Client: The target is beta-lactamase hydrolase-like protein phosphatase-like domain-containing protein: MKKVTGCFYVSSQIDVGSVRLAKEQGFDQIICNRPNNEENDQVDYEVIEAEAIDQGLEFNFVPICSGNINLEAIQKTRQLLSEKKKTLAYCRTGTRCITLWACAKASCKCPDKILENVRDAGYNLDYLREFLIDLKPTS
My starting antibody Fv, with heavy (HC) and light (LC) chains each numbered sequentially, is: VH: EVQLQQSGAELVKPGASVKISCKASGYTITSYNMNWVKQSRGKSLEWIGYILPNVEYTNYNQRFKGKATLTVDKSSSTAYIQLNSLTSEDSAVYYCARDDDDGPGVLDYWGQGTSVTVSS VL: DIVMTQTTSSLSASLGDRVTISCRASQDISNWLNWYQQKPDGTVKLLLYYASTLQSGVPSRFSGSGSGTDYSLTISNLEPEDIATYYCQQYNTLPLTFGGGTKLEIK

The two are predicted to dock like this:
Amino acid sequence: MKKVTGCFYVSSQIDVGSVRLAKEQGFDQIICNRPNNEENDQVDYEVIEAEAIDQGLEFNFVPICSGNINLEAIQKTRQLLSEKKKTLAYCRTGTRCITLWACAKASCKCPDKILENVRDAGYNLDYLREFLIDLKPTS
Amino acid sequence: EVQLQQSGAELVKPGASVKISCKASGYTITSYNMNWVKQSRGKSLEWIGYILPNVEYTNYNQRFKGKATLTVDKSSSTAYIQLNSLTSEDSAVYYCARDDDDGPGVLDYWGQGTSVTVSS
Amino acid sequence: DIVMTQTTSSLSASLGDRVTISCRASQDISNWLNWYQQKPDGTVKLLLYYASTLQSGVPSRFSGSGSGTDYSLTISNLEPEDIATYYCQQYNTLPLTFGGGTKLEIK
């Protein structure tokens, strides 16, 4: 797990043991940004969802392929983040998760600060700087 | 198997325009960003820019603003670069290259290249 | 723009040798660096990303090292198919920039 903010964390692919640990660490929800069947031996999201439900965690499936900016996924992520829940998002490496976070936060947070949080978490989204600026609402 | 198949070599006159295609197969084109790279004879590679295919957002290297236009046709799984007002300095091999799943700015699959020769 | 410098433009080596190719960035790029192989026919292949992570399907005789501004690609046990030009590329900051390339030839 990589901390992006006090209430948002990203991870590579998780298993059911990771869901139990997330509950113990005070997480409120799991977001899966990874479609099934990207790799052999990949744990299907339904297996993670079932364990999350058993642990009393919310689970949301917001799939996105890597590098693809999807406006619907950005809007959904923005909605999920507005509820002040301690959130663990996962994909293959965490890159898709933190990308959606960055795009979702662009409406209310300075791109320089967003990119700083991204670097502090061990990622680099500098190539999106201009896109993040352009996502800022004009009205 | 991911493949990027580019259109054939172009021989054009100064002042003309050319449009190079890059057809993606083995993956969904809207799922990965597409980059374009120029290589002049005997010189290094220059990054031209990228397109985010799903939202059709483009970002250009300042050196190529006004020279290059990047587009995508999602229905044919094809990305394009159009080069305008060609001069001899535009003679080069042009590559399309996809971003890697794990690292934006990591070009994991490349097209075979398209030679453009501008001569009078 | 971040300037990537490969001071050695051409390198000759024998089969079975260990070869090291250097790349220097004009500022700290924090390991946001890739290595590419371009065969004589123009075919380009990603070898390594994030300075030292081996791309899937690339032989383990390729390795990367370095940090900050100084990076290296090492090819151990040189094989005939390794005849190519090798480029470093940074992705710390746009625009993406490439080194000038190091052409590897077999004696």
């Amino acid at each position: 797990m990589k901390k992006v903010t006090g209430c948002f964390y990203v991870s590579s692919q998780i298993d059911v043991g990771s869901v139990r640990l997330a509950k113990e660490q005070g997480f409120d929800q799991i977001i899966c940004n990874r479609p099934n069947n990207e790799e052999n031996d990949q744990v299907d999201y339904e297996v993670i969802e079932a364990e999350a439900i058993d642990q009393g965690l919310e689970f949301n499936f917001v799939p996105i392929c890597s590098g693809n900016i999807n406006l619907e996924a950005i809007q959904k992520t923005r909605q999920l983040l507005s509820e002040k829940k301690k959130t663990l998002a996962y994909c293959r490496t965490g890159t898709r998760c933190i990308t959606l976070w960055a795009c979702a936060k662009a409406s209310c947070k300075c791109p320089d600060k967003i990119l700083e949080n991204v670097r502090d978490a061990g990622y680099n989204l500098d190539y999106l700087r201009e896109f993040l600026i352009d996502l800022k609402p004009t009205s | 198997e991911v493949q990027l198949q580019q259109s054939g070599a172009e021989l054009v006159k100064p002042g003309a325009s050319v449009k190079i295609s890059c057809k993606a197969s083995g993956y969904t084109i809207t799922s990965y960003n597409m980059n374009w790279v120029k290589q002049s004879r005997g010189k290094s590679l220059e990054w031209i820019g990228y397109i985010l295919p799903n939202v059709e957002y483009t970002n250009y290297n300042q050196r190529f603003k006004g020279k290059a236009t990047l587009t995508v046709d999602k229905s044919s799984s094809t990305a394009y670069i159009q080069l305008n007002s060609l001069t001899s300095e535009d003679s080069a091999v042009y590559y399309c290259a996809r971003d890697d799943d794990d690292g934006p700015g990591v070009l994991d699959y490349w097209g075979q290249g398209t030679s453009v020769t501008v001569s009078s | 723009d971040i300037v990537m410098t490969q001071t050695t433009s051409s390198l000759s080596a024998s089969l079975g040798d260990r070869v090291t190719i250097s790349c220097r960035a004009s500022q700290d790029i924090s390991n946001w660096l890739n290595w590419y192989q371009q065969k004589p026919d123009g075919t380009v292949k990603l070898l390594l990303y994030y300075a030292s992570t081996l791309q899937s399907g690339v032989p383990s005789r390729f390795s990367g090292s370095g940090s900050g501004t100084d990076y290296s690609l090492t090819i151990s046990n040189l094989e005939p198919e390794d005849i190519a030009t090798y480029y470093c590329q940074q992705y710390n900051t746009l625009p993406l920039t490439f080194g000038g390339g190091t052409k590897l030839e077999i004696k």

Consultant: Every structure, and every gain, loss or tie in binding, is a computed estimate rather than a measurement.

Client: The first trial is HC Y32N+N54L+Y57E. HC Y32 grazes target S66 and N68. HC N54 packs against N68 and hydrogen-bonds to the I69 backbone. HC Y57 lies against target F131 and D134, hydrogen-bonding to D134 and the E130 backbone. Which way does affinity shift?

Consultant: Sharply downward, by prediction, with no reliable pose. Glutamate at HC 57 would put negative charge beside two target acids, and leucine at HC 54 has no side-chain hydrogen bond to offer. Either could contribute.

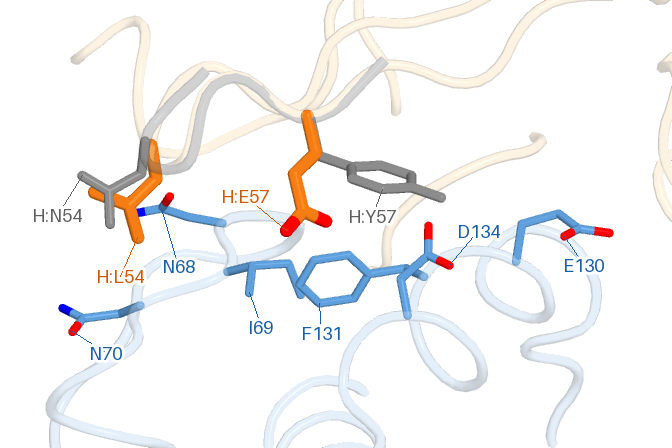
HC Y57E and N54L, overlaid on the earlier pose near target N68, I69, E130, F131 and D134, with old side chains gray, new ones orange and target residues blue. In every panel, a dashed line is a polar contact in that particular model; the text counts only contacts that most of the models share.

Client: Is the binder improved by HC Y57K+N59Y? HC Y57 has those same contacts, while HC N59 only brushes target Y127 and E130.

Consultant: It appears not: predicted binding is far worse, and the pose is again uncertain. Lysine might seem suited to the nearby acids, but perhaps it cannot replace a ring against target F131. The added bulk at HC 59 may also matter.

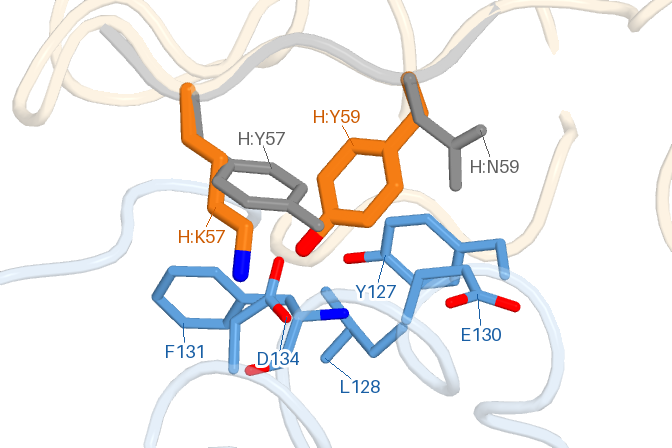
HC Y57K and N59Y, overlaid on the earlier pose near target Y127, E130, F131 and D134.

Client: Would I regret ordering HC N54S+G103E+G105Q? HC N54 meets target N68 and I69, and neither glycine makes a steady contact.

Consultant: No, predicted binding improves greatly, making this the baseline. HC S54 keeps the I69 backbone bond and adds a hydrogen bond to N68. HC Q105 packs against target Y127, HC E103 finds no lasting partner, and HC D102 gains a salt bridge to target R96. Replacing two glycines may also stiffen CDR-H3, though the credit can't be divided.

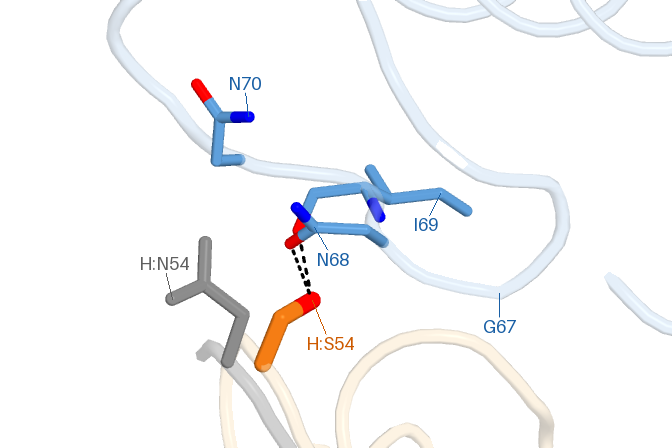
HC N54S beside target G67, N68, I69 and N70.

Client: What change is expected for HC N33V + LC N92D? HC N33 skims target G67 and Y127. LC N92 hydrogen-bonds to target R119 and N124 through its backbone, and to R119 through its side chain.

Consultant: A predicted increase, so both swaps join the baseline. LC D92 keeps the backbone bonds and forms a salt bridge with R119, while HC V33 only skims Y127. The charge pairing is the likelier explanation.

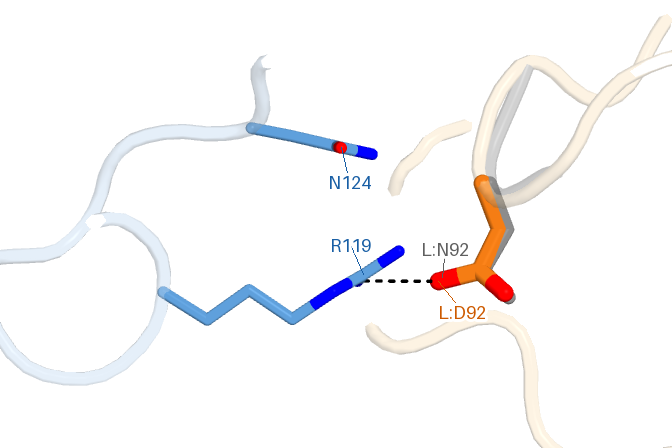
LC N92D beside target R119 and N124.

Client: What's the verdict on HC T30Q+Y50L + LC L94W? HC T30 lightly touches target G67 and N68. HC Y50 and LC L94 both pack against target Y127, bonding to the backbones of Y127 and D126 respectively.

Consultant: Unfavourable, with much weaker predicted binding. HC Q30 stays peripheral and HC L50 hardly reaches Y127. LC W94 still packs there but loses the D126 bond, and HC Y57 lets go of target D134. The fit around Y127 probably depends on both shape and hydrogen bonding.

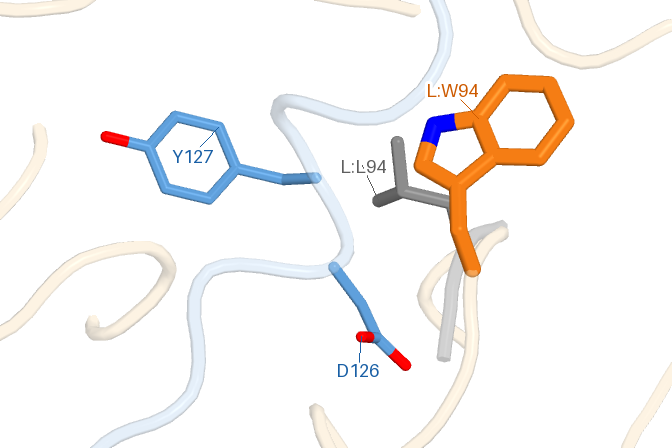
LC L94W beside target D126 and Y127.

Client: How does HC V55I+D101E rank against the baseline? HC V55 rests on target L71 and F131. HC D101 hydrogen-bonds to target S66 and R92, and salt-bridges R92.

Consultant: About level in predicted binding, so the baseline stays. HC I55 keeps F131 and trades L71 for I69. HC E101 retains the salt bridge but approaches the like-charged target E38, and HC D102 loses its bonds to S66. Both swaps preserve the side-chain chemistry, which may explain the tie.

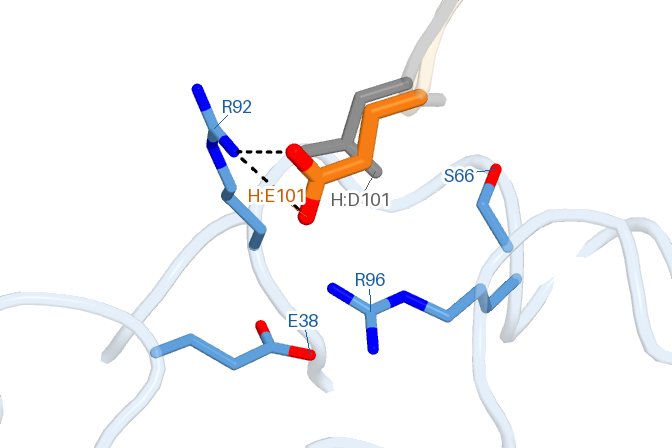
HC D101E beside target E38, S66, R92 and R96.

Client: Which way does HC N59T + LC D92H+L94K move affinity? HC N59 sits loosely by target Y127 and E130, LC D92 pairs with R119, and LC L94 packs against Y127.

Consultant: Downward; affinity is predicted to drop. HC T59 hydrogen-bonds to E130 and LC K94 salt-bridges it, but LC H92 loses R119 and the lysine gives up the Y127 packing. The new polar contacts apparently don't repay those losses.

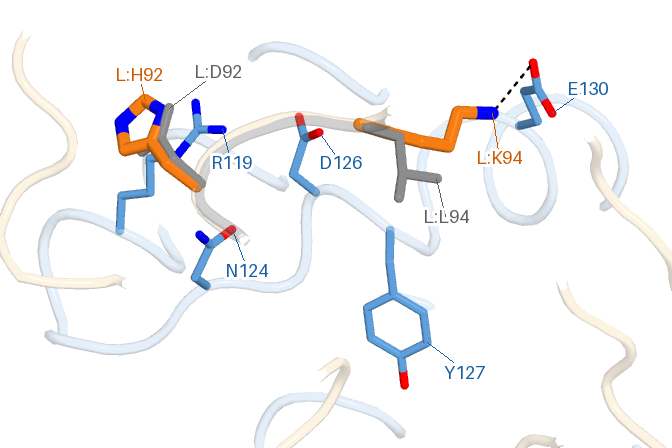
LC D92H and L94K beside target R119, N124, D126, Y127 and E130.

Client: Does HC Y50M+P104F improve the binder? HC Y50 packs and hydrogen-bonds at target Y127, and HC P104 nestles against T95 and Y127.

Consultant: Apparently not; modelled binding worsens greatly. HC M50 packs but cannot make the hydrogen bond. HC F104 additionally reaches target S66 and L125, while CDR-H2 loses contacts with N68, E130 and F131. The larger ring may push its neighbours out of place, though the missing tyrosine could matter as much.

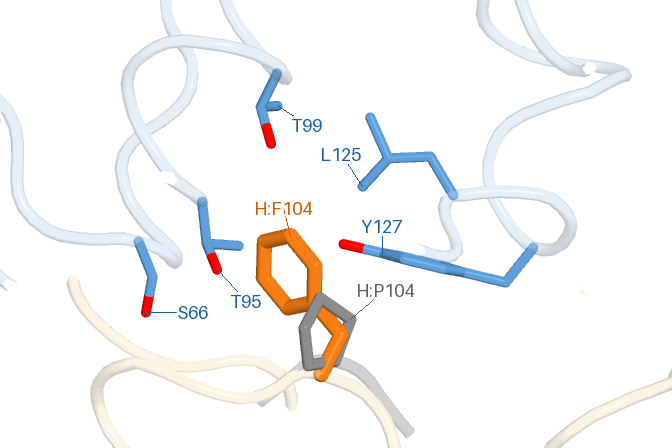
HC P104F beside target S66, T95, T99, L125 and Y127.

Client: Is HC L52W+S54N+D102K an order I'd regret? HC L52 touches target F131, and HC S54 bonds to N68 and I69. HC D102 contacts target S66, T93 and T95, and salt-bridges R92 and R96.

Consultant: Probably, as predicted binding gets much worse. HC W52 adds target I69 and L128, and HC N54 keeps both hydrogen bonds, but HC K102 retains only a backbone bond to T95. Positive charge facing two arginines is the leading suspect.

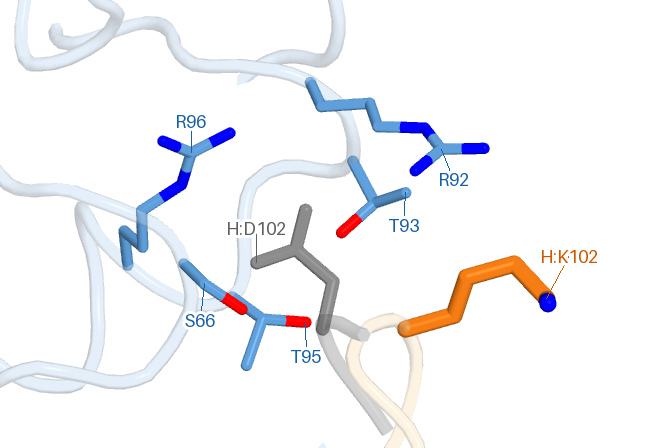
HC D102K beside target S66, R92, T93, T95 and R96.

Client: What affinity change should I expect from HC Q105R + LC T93Q? HC Q105 leans on target Y127, and LC T93 on D126.

Consultant: A large computed decrease. HC R105 still packs against Y127, while LC Q93 hardly meets D126. Elsewhere, HC S31, D101 and D102 lose contacts with target G67, R92 and T95 respectively. That suggests a shifted fit, but the contacts don't fully explain so large a drop.

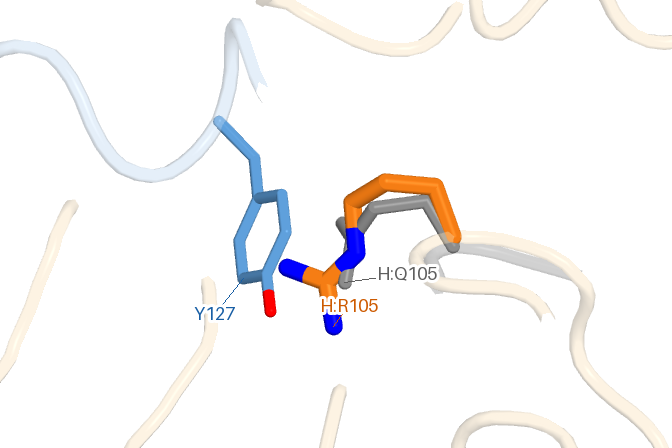
HC Q105R beside target Y127.

Client: And the verdict on HC P104F + LC L94F? Both current residues touch target Y127; HC P104 also meets T95, and LC L94 bonds to the D126 backbone.

Consultant: Strongly unfavourable in predicted binding. LC F94 preserves its contacts, and HC F104 spreads onto target S66, I69, T99 and L125, yet HC D101 and D102 lose hydrogen bonds to S66. Both variants with this ring fare badly, hinting that compact proline better holds the loop's shape.

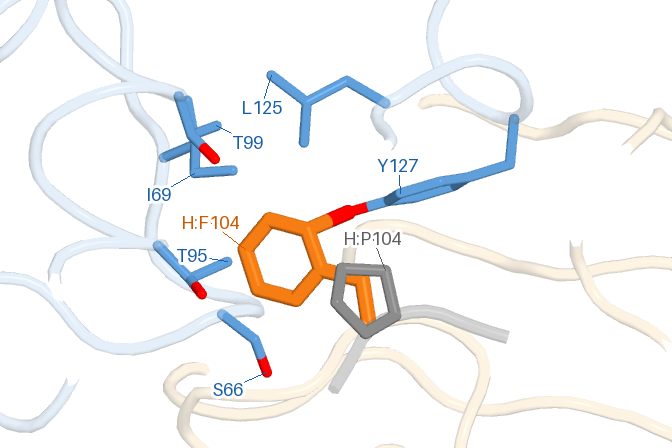
HC P104F beside target S66, I69, T95, T99, L125 and Y127.

Client: Where does HC Y57E + LC W32K rank? HC Y57 engages target E130, F131 and D134, and LC W32 lies against Y123 and N124.

Consultant: Far below the baseline in predicted binding, without a dependable pose. Two aromatic contacts are removed at once. Every variant replacing HC Y57 has an uncertain pose, which suggests an anchor, although each carries other swaps too.

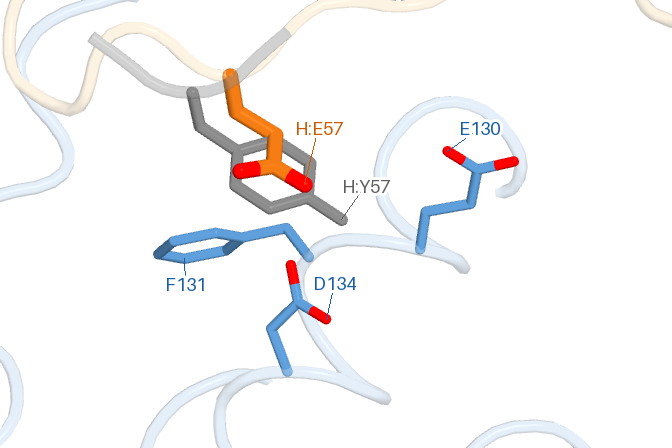
HC Y57E beside target E130, F131 and D134.

Client: In which direction does HC S31D+D108G shift affinity? HC S31 makes a backbone-to-backbone hydrogen bond with target G67, and HC D108 has no stable contact.

Consultant: Upward; affinity is predicted to rise, and this becomes the baseline. HC D31 keeps that bond, packs against target C65, and bonds to N68 through both backbone and side chain. This plausibly outweighs HC D101 losing its R92 salt bridge and both HC D101 and D102 losing bonds to S66. HC G108 makes no steady contact but could act indirectly.

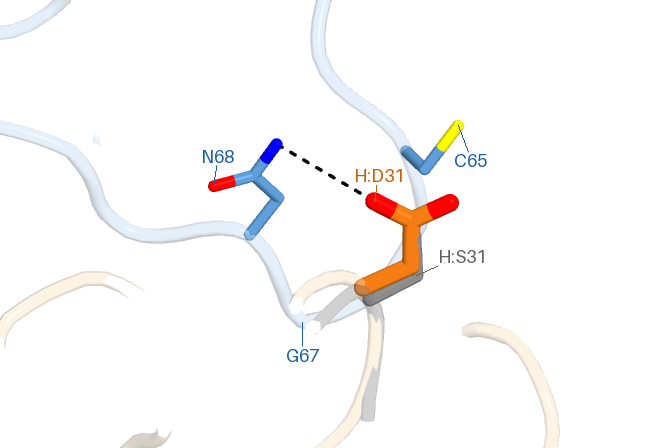
HC S31D beside target C65, G67 and N68.

Client: Is the binder improved by HC Y32L+D102T + LC W32T? HC Y32 packs against target S66, HC D102 pairs with R92 and R96, and LC W32 covers Y123 and N124.

Consultant: It appears not; predicted binding falls steeply. HC L32 keeps S66, but HC T102 loses both salt bridges and LC T32 only grazes N124. LC Y91 also loses its backbone bond to N124. Removing the charge and shrinking the aromatic side chain probably both cost something.

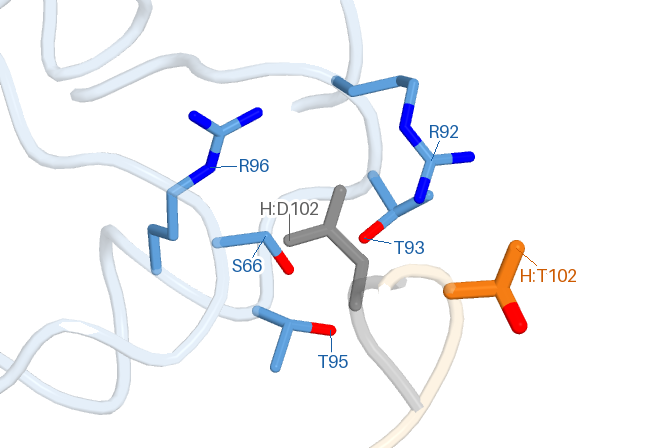
HC D102T beside target S66, R92, T93, T95 and R96.

Client: Which design is best overall, and what does this target want?

Consultant: The best carries HC S31D+N33V+N54S+G103E+G105Q+D108G + LC N92D, with a confident modelled interface and far better predicted binding than the start: VH: EVQLQQSGAELVKPGASVKISCKASGYTITDYVMNWVKQSRGKSLEWIGYILPSVEYTNYNQRFKGKATLTVDKSSSTAYIQLNSLTSEDSAVYYCARDDDDEPQVLGYWGQGTSVTVSS VL: DIVMTQTTSSLSASLGDRVTISCRASQDISNWLNWYQQKPDGTVKLLLYYASTLQSGVPSRFSGSGSGTDYSLTISNLEPEDIATYYCQQYDTLPLTFGGGTKLEIK

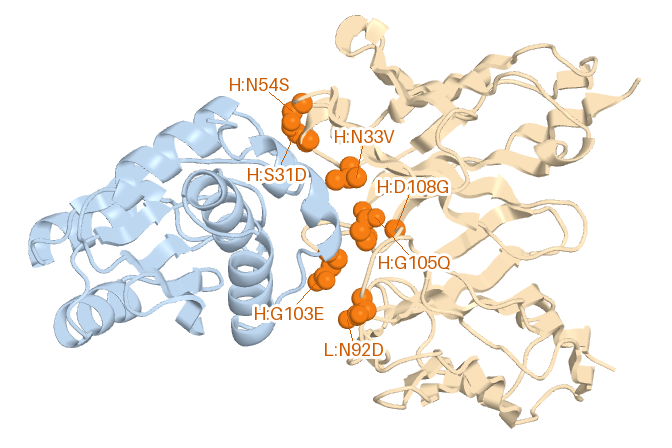
The final complex, with the target pale blue, the binder pale orange and side chains that differ from the start as orange spheres.

Consultant: The predictions favor acids at HC 102, facing target R92 and R96, and at LC 92, facing R119. They favor small hydrogen-bonding side chains, HC D31 and S54, along the target's C65 to I69 loop.

Around target Y127, they favor HC Y50 for its ring and hydroxyl, with HC P104, HC Q105 and LC L94 packing alongside. Target F131 suits aliphatic HC L52 and V55 together with HC Y57, which also bonds to E130 and D134. LC W32 supplies a broad face for target Y123 and N124.

They argue against charged replacements for those aromatics, removing the acids that pair with the arginines, and bulky rings at HC 104 or LC 94, even when contacts multiply. Since the swaps come in groups, each single-position preference remains an inference.